Designing a minibinder against glutamyl-tRNA amidotransferase

A phenylalanine, the only aromatic residue at this site on glutamyl-tRNA amidotransferase, sits on a helix beside two small alanines, with charged side chains around them. What should a binder place against such a surface?

Target sequence: MTTLKSKLQDDLNAAIKERDELRSSTLRLTLAAITKEEVAGKEKRALSDDEVQKVITREAKKRREAADAFAQGGRPEQSEREKAEGEVLAAYLPKQLSDEELDAIVAQAVEEARAAGAEGPRAMGAVMKIVNPKVAGQAEGGRVAAAVKKLLAG

Starting binder, 73 residues: QSPWERLISRLRKLLPKDALDTFAHIVDRVAADPEFNKMSKKEQRKILVKFFSKFAKKFQNEKVADAVLEFLQ

This is the structural model for those sequences.
Amino acid sequence: MTTLKSKLQDDLNAAIKERDELRSSTLRLTLAAITKEEVAGKEKRALSDDEVQKVITREAKKRREAADAFAQGGRPEQSEREKAEGEVLAAYLPKQLSDEELDAIVAQAVEEARAAGAEGPRAMGAVMKIVNPKVAGQAEGGRVAAAVKKLLAG
Amino acid sequence: QSPWERLISRLRKLLPKDALDTFAHIVDRVAADPEFNKMSKKEQRKILVKFFSKFAKKFQNEKVADAVLEFLQ
């Protein structure tokens, strides 16, 4: 059966034939990141589809964070390039909640935790227990934790 | 060892792996940008301070920016 890694490879080959520089550059770097993980331990191994998906998620996160940094630094063209690369990678991931959707879920969870007696920054665990089922794999865990920490700190 | 490896070794003690990976990505993209390379060191430092401040609330951003500029030279 087709693995996620083999799909990335096939799509890279197609992007090269189509002269799609954005897609080919993005996919080439992502496959390099997968290979780095495959040889990072004591022995070379093949990553499962779940592990490949985690690599793709991490690569997309880097680009989202870089886009924000470039925009704030007055570099909108670099920011848009990072976003475009992120969009290429998003096609390989389950549908993701927007920042607005995630923030709304987190805000509701903070209010629910507060009503149940958990408050302040130490309420992180209680809030995460409420948020995790509501996002159900549609938001990367570090992204979720960051959103919760940000709101609890405020 | 290379200046890059020294910088990463210092930052590894201060940043989670995910934050370090994103920082390295940003530095690579900045290093490839001809417009950044034409800027004065003062402007380069200012930009790097902004980038790094998003990943570490309590670090001395100027020292980190100086280390990156040393690496890029």
């Amino acid at each position: 059966m087709t693995t996620l890694k083999s799909k990335l490879q096939d799509d890279l080959n197609a992007a090269i034939k189509e002269r799609d520089e954005l897609r080919s550059s993005t996919l080439r770097l992502t496959l390099a990141a997968i290979t780095k993980e495959e040889v990072a331990g004591k022995e070379k191994r093949a990553l499962s589809d779940d592990e490949v998906q985690k690599v793709i998620t991490r690569e997309a996160k880097k680009r989202r964070e870089a886009a924000d940094a470039f925009a704030q630094g007055g570099r909108p063209e670099q920011s848009e390039r990072e976003k475009a690369e992120g969009e290429v990678l998003a096609a390989y991931l389950p549908k993701q909640l927007s920042d607005e959707e995630l923030d709304a879920i987190v805000a509701q969870a903070v209010e629910e935790a507060r009503a149940a007696g958990a408050e302040g920054p130490r309420a992180m665990g209680a809030v995460m227990k409420i948020v995790n089922p509501k996002v159900a794999g549609q938001a990367e865990g570090g992204r979720v934790a960051a959103a919760v920490k940000k709101l609890l700190a405020g | 060892q290379s200046p890059w490896e020294r910088l990463i070794s210092r930052l590894r003690k201060l940043l989670p792996k995910d934050a370090l990976d994103t920082f390295a990505h940003i530095v690579d993209r900045v290093a490839a940008d001809p417009e950044f390379n034409k800027m004065s060191k003062k402007e380069q430092r200012k930009i790097l301070v902004k980038f790094f401040s998003k990943f570490a609330k309590k670090f001395q951003n100027e020292k980190v920016a100086d280390a990156v500029l040393e690496f890029l030279q």

Every structure and binding change here is a computational prediction, not an observation.

At the start, binder helices 2 and 4 meet that phenylalanine, target F70, through I26, R29, V30 and F51. All mutations are in the binder. Each candidate is built on the best design so far, and its mutations carry forward only if it takes that place.

1. Is binding to the target preserved in the I26A/F36L variant? Prediction: No, it's reduced. In helix 2, I26 lies against target A66 and F70, while F36 in helix 3 only grazes target R75. The candidate cannot be placed reliably on the target, so its contacts are unknown. Alanine may leave the hydrophobic patch poorly covered, but either mutation could be responsible.

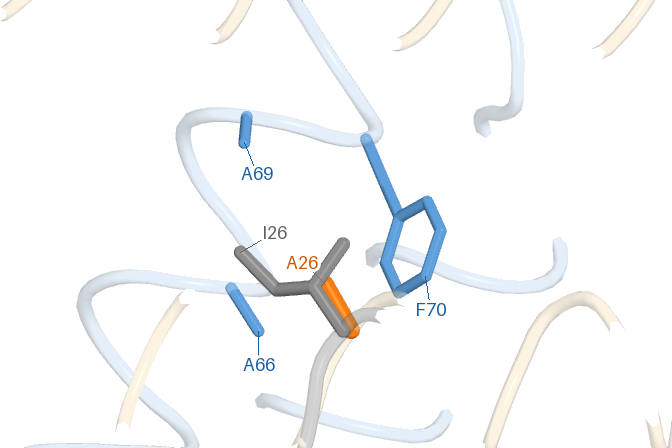
I26A beside target A66, A69 and F70, with the old side chain gray, the new one orange and target residues blue. The close-ups each come from a single predicted structure, whose polar contacts are dashed; a bond that most other predictions lack is treated as absent in the text.

2. If F51I/K54P were adopted, would it be worth keeping? Prediction: Yes, binding improves greatly. In helix 4, I51 retains the phenylalanine's contacts with target A69 and F70. Position 54 shifts from target A69 to Q72, and binder S53 gains a hydrogen bond to that glutamine. The smaller side chains may let the helix settle more snugly, though neither can be credited alone. This becomes the best design so far.

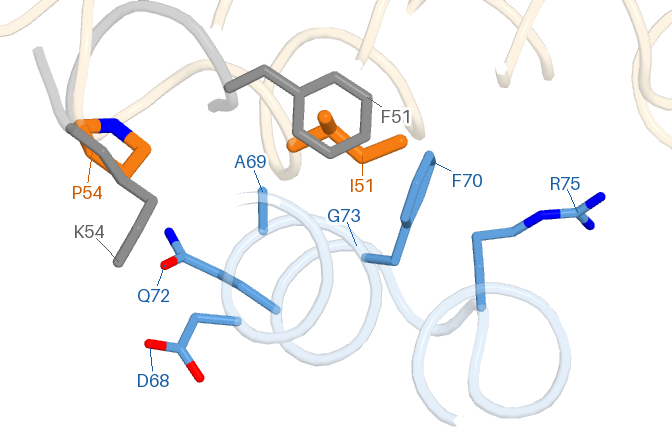
F51I/K54P with nearby target residues, including A69, F70 and Q72.

3. Is H25Y a better binder, a worse binder, or equivalent? Prediction: Equivalent. H25 in helix 2 rests against target K62 and R63 and hydrogen-bonds to target E82. Tyrosine keeps all this, adding a hydrogen bond to target R63 and packing with target A66 and E82. However, binder R29 and D33 lose their contacts with target Q78, which may cancel the gain.

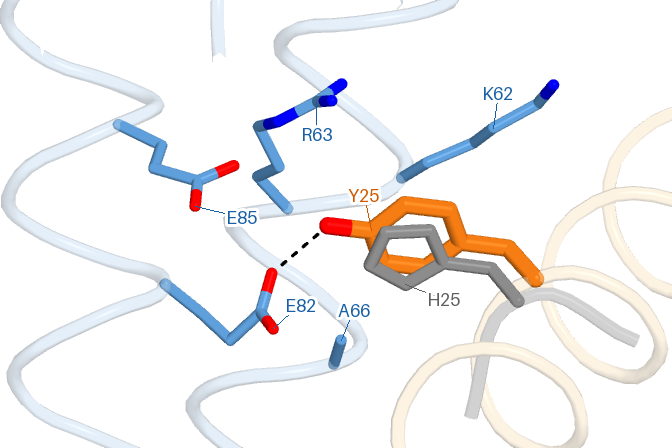
H25Y among target K62, R63, A66, E82 and E85.

4. What's the verdict on D21N? Prediction: Neutral, with binding about the same. Aspartate and asparagine alike only brush target R58 and K62 from helix 2. The negative charge appears to contribute little at such a loose contact.

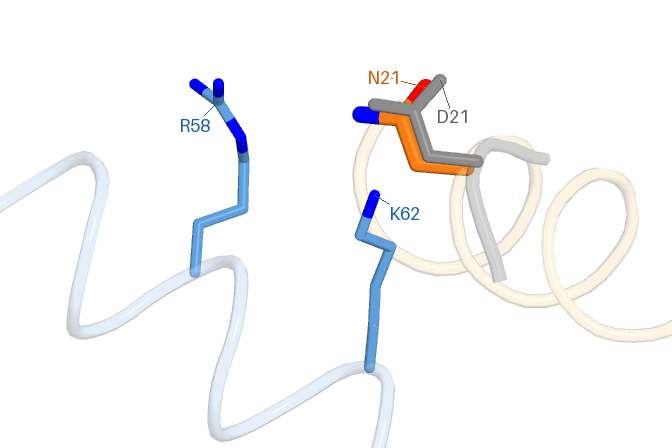
D21N near target R58 and K62.

5. Does R29N/S53F preserve binding? Prediction: No, it's reduced. R29 in helix 2 forms salt bridges with target E82 and E85. The shorter, neutral asparagine still touches target F70 but replaces those bridges with a hydrogen bond to E82. In helix 4, F53 gives up the serine's hydrogen bond to target Q72 and finds no lasting partner. Either loss could matter.

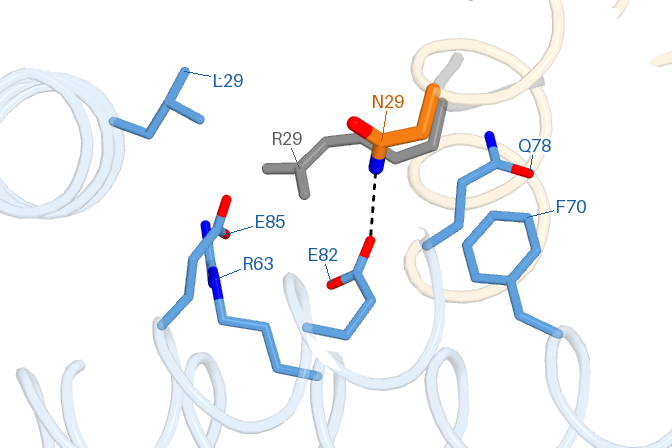
R29N with target F70, Q78, E82 and E85.

6. Would R29N/I47E be worth keeping? Prediction: No, binding declines sharply. N29 retains only the contact with target F70. In helix 4, I47 lies against target R75, and glutamate turns that packing into a salt bridge. The new bridge apparently cannot make up for the losses, which also include the hydrogen bond from binder S53 to target Q72.

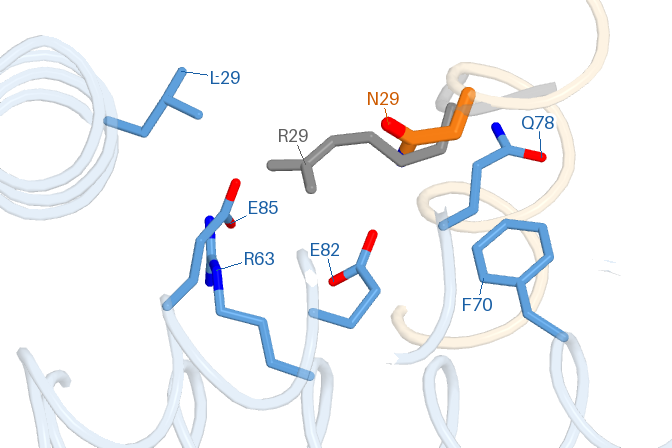
The R29N mutation of this pair, near target R63, F70, E82 and E85.

7. How does I26A/K50E compare: better, worse, or equivalent? Prediction: A much worse binder. A26 loses target A66 and scarcely reaches target F70. In helix 4, K50 has a backbone hydrogen bond to target Q72 and rests on target G73, whereas E50 only skims both. Together with candidate 1, this suggests that position 26 needs bulk, although I26A is never tested alone.

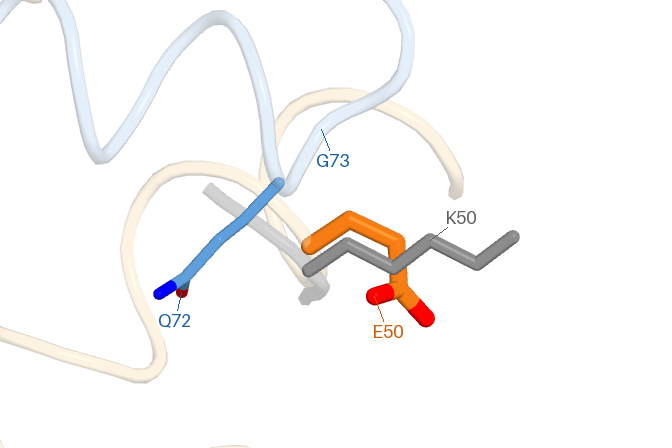
K50E beside target Q72 and G73.

8. What should we make of D18E? Prediction: Neutral, as binding is essentially unchanged. Either acid at this helix 2 position forms a salt bridge with target K61. The flexible lysine can probably accommodate the extra length of glutamate.

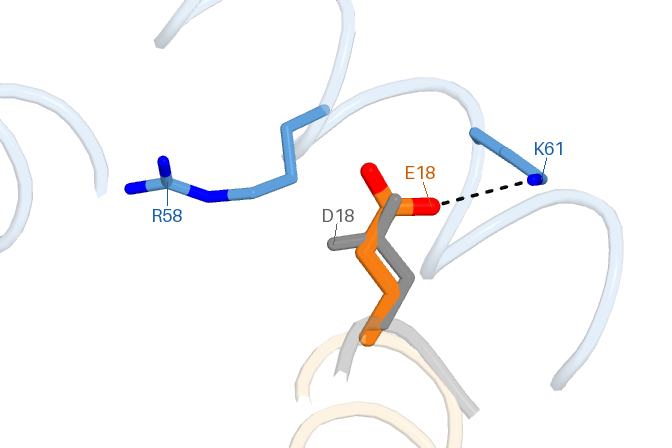
D18E near target R58 and K61.

9. Is binding preserved with R29M? Prediction: No, it's reduced. Methionine keeps the arginine's packing against target F70 and its backbone hydrogen bond to target Q78, but cannot form the salt bridges with target E82 and E85. Because the mutation stands alone, it points to the value of arginine's charged tip.

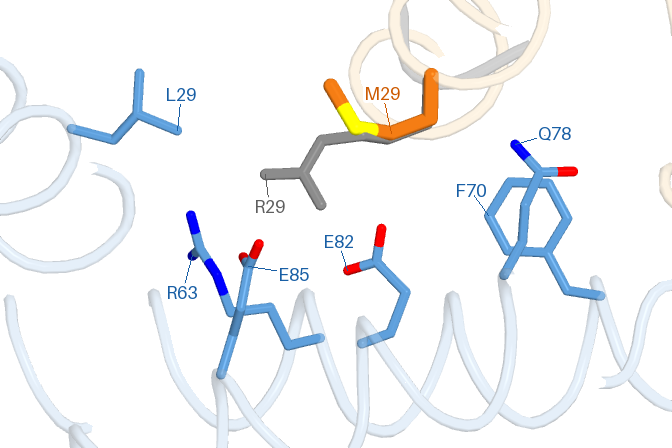
R29M with target F70, Q78, E82 and E85.

10. If F36E were adopted, would it help? Prediction: No, binding falls steeply. In helix 3, a glancing contact with target R75 becomes a salt bridge, while binder R29 and D33 lose their hold on target Q78. The phenylalanine may support the binder's own packing, a job for which a charged side chain is poorly suited.

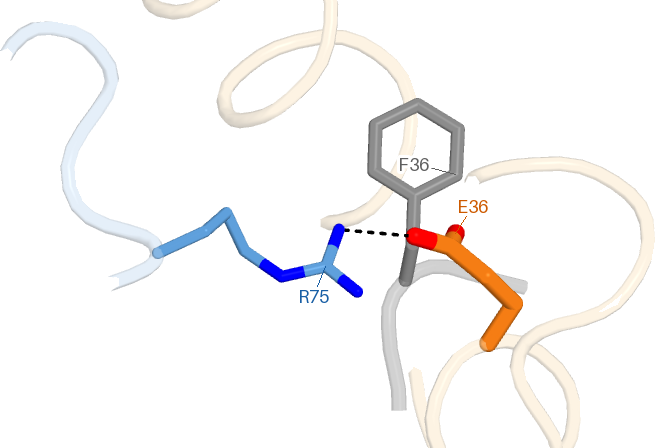
F36E beside target R75.

11. Is F59K better, worse, or equivalent? Prediction: A better binder. Neither residue at this helix 5 position keeps up any contact with the target, and binder R29 loses its backbone hydrogen bond to target Q78. The contacts do not explain the gain. F59K joins F51I/K54P in the best design so far.

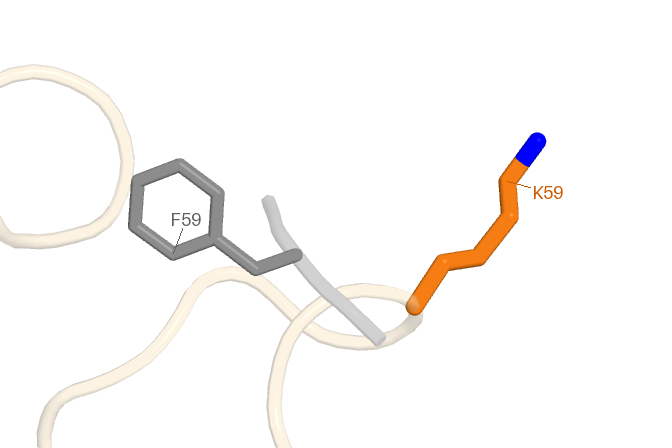
F59K, with the old binder laid onto the new pose and no target residue close enough to draw.

12. What's the verdict on R29P/I51M? Prediction: Very unfavourable, with much weaker binding. P29 touches target F70 but loses the salt bridges to target E82 and E85. Lacking a backbone NH, proline may also distort helix 2, where neighbouring contacts shift. M51 keeps target A69 and F70 and adds G73. Proline is the likelier cause, but the effects cannot be separated.

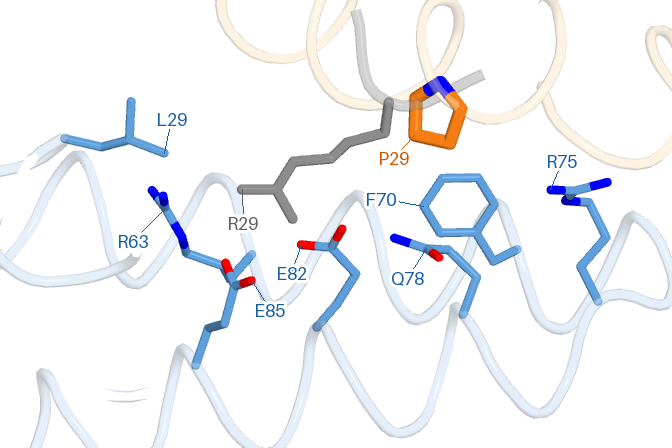
R29P among target F70, R75, E82 and E85.

13. Does binding hold up in K50H/I51Y? Prediction: No, it's greatly reduced. H50, like the lysine, makes only faint contact with target Q72 and G73. Y51 keeps the isoleucine's contact with target A69 but loses target F70. A large ring with a polar tip may fit badly here, though the histidine could contribute too.

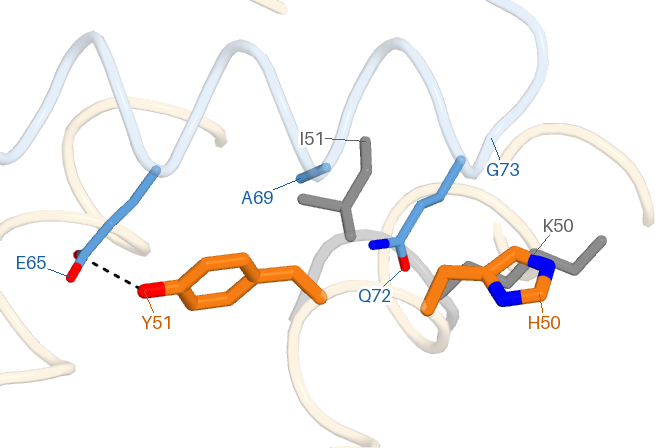
K50H/I51Y near target E65, A69, Q72 and G73, with the old binder laid onto the new pose.

14. Would N61S be worth adopting? Prediction: Not especially; binding barely changes. Neither asparagine nor serine engages the target consistently from helix 5, so this exchange of small polar residues probably leaves the interface much as it is.

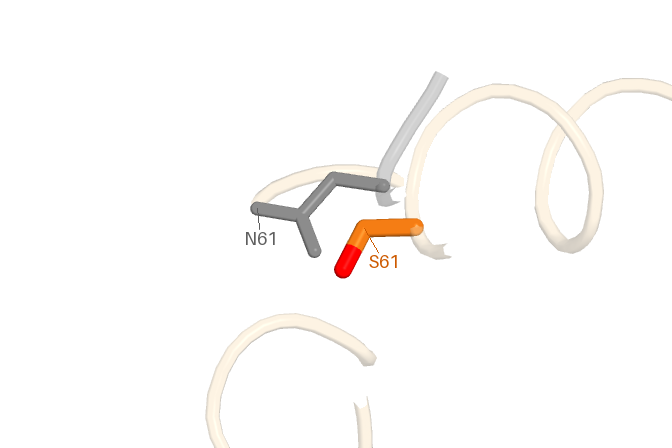
N61S, with no target residue near enough to show.

15. Where does I51W fall: better, worse, or equivalent? Prediction: A far worse binder. Tryptophan keeps target F70 but leaves target A69 for G73 and R75. Meanwhile, binder I47 loses target R75 and binder P54 loses target Q72. The bulky ring seems to displace its neighbours along helix 4.

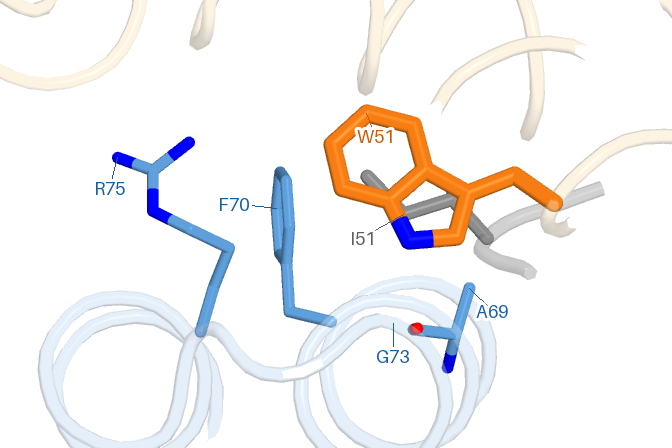
I51W with target A69, F70, G73 and R75.

16. How should we judge R29E/I47E? Prediction: Strongly unfavourable for binding. E29 still meets target F70, but the salt bridges are gone and its negative charge sits near target E82. E47 gives up the isoleucine's packing and only grazes target G73 and R75. Repulsion and lost packing plausibly add together.

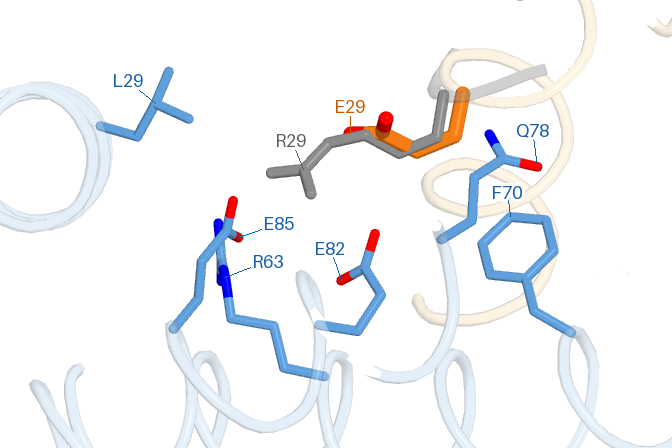
R29E near target R63, F70, E82 and E85.

17. Is binding preserved in T22R? Prediction: No, it's reduced. T22 in helix 2 sits against target E65 and hydrogen-bonds to it. Arginine keeps the packing and forms a salt bridge instead, but also brings positive charge near target K61. That repulsion, and the cost of ordering a long side chain, may outweigh the bridge.

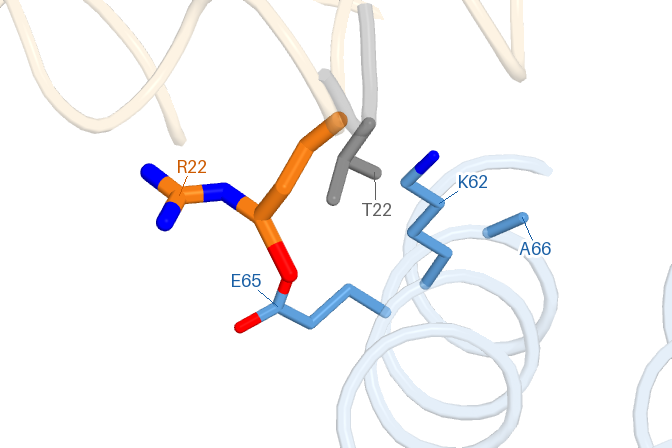
T22R beside target K62, E65 and A66.

18. If R29W/M39E were adopted, would it be worth keeping? Prediction: No, binding declines severely. W29 spreads over target F70, R75 and Q78 and hydrogen-bonds to the last, but the salt bridges disappear and binder V30 loses target F70. In a binder loop, E39 loses the methionine's slight contact with target R75. Broader packing seems a poor substitute for arginine's charge, though M39E may share the blame.

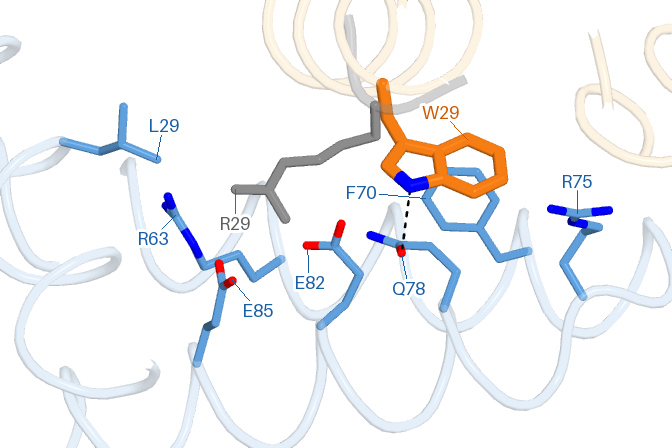
R29W among target F70, R75, Q78, E82 and E85.

19. Is F36E/I47R better, worse, or equivalent? Prediction: A worse binder. E36 again trades a light touch on target R75 for a salt bridge. R47 hydrogen-bonds to the backbone of target G73 and G74, but replaces packing against target R75 with a nearby like charge. Candidate 10 suggests that F36E could account for the decline, leaving the effect of I47R uncertain.

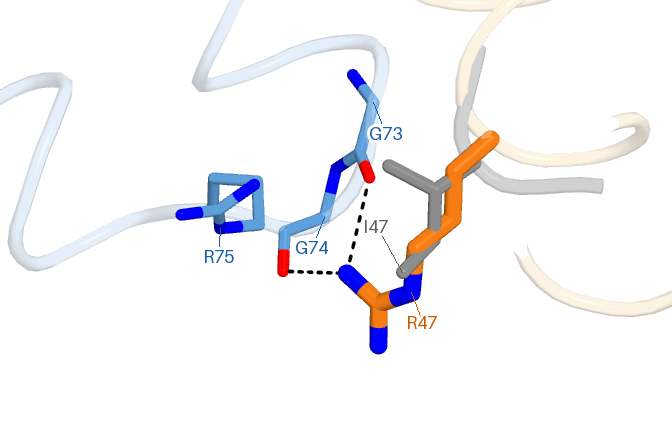
I47R beside target G73, G74 and R75.

The best design overall is candidate 11, carrying F51I/K54P/F59K. It is predicted to bind far better than the start, and its interface is modelled with confidence.

Final sequence: QSPWERLISRLRKLLPKDALDTFAHIVDRVAADPEFNKMSKKEQRKILVKIFSPFAKKKQNEKVADAVLEFLQ

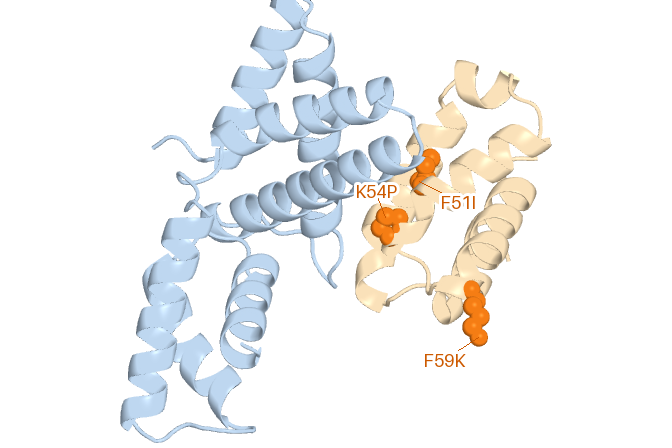
The whole final complex, with the target pale blue, the binder pale orange and the side chains of F51I/K54P/F59K as orange spheres.

So what does this target want from a binder? The predictions favour aliphatic side chains over the patch formed by target A66, A69 and F70: binder I26, V30 and I51, with binder F55 also resting on target A69. Position 51 appears to need a compact residue. Tryptophan fares badly there, as does the pair containing tyrosine. Along the same helix, binder I47 meets target R75, and binder P54, favoured together with I51, meets target Q72.

Around that patch, the predictions favour arginine at binder position 29, where it both lies against target F70 and pairs with target E82 and E85. Every candidate that replaces it ranks lower. Binder T22, H25 and D33 supply polar partners for target E65, E82 and R75 respectively. Lysine is preferred to phenylalanine at binder position 59 for reasons the contacts leave open, while conservative changes at binder positions 18, 21 and 61 matter little.

The predictions argue against shrinking binder I26, though only from paired mutations, and against giving up binder F36 or T22 for a charged residue. On this surface, a new salt bridge is no guarantee of better predicted binding, so weigh it against what the old side chain does and which other charges lie nearby.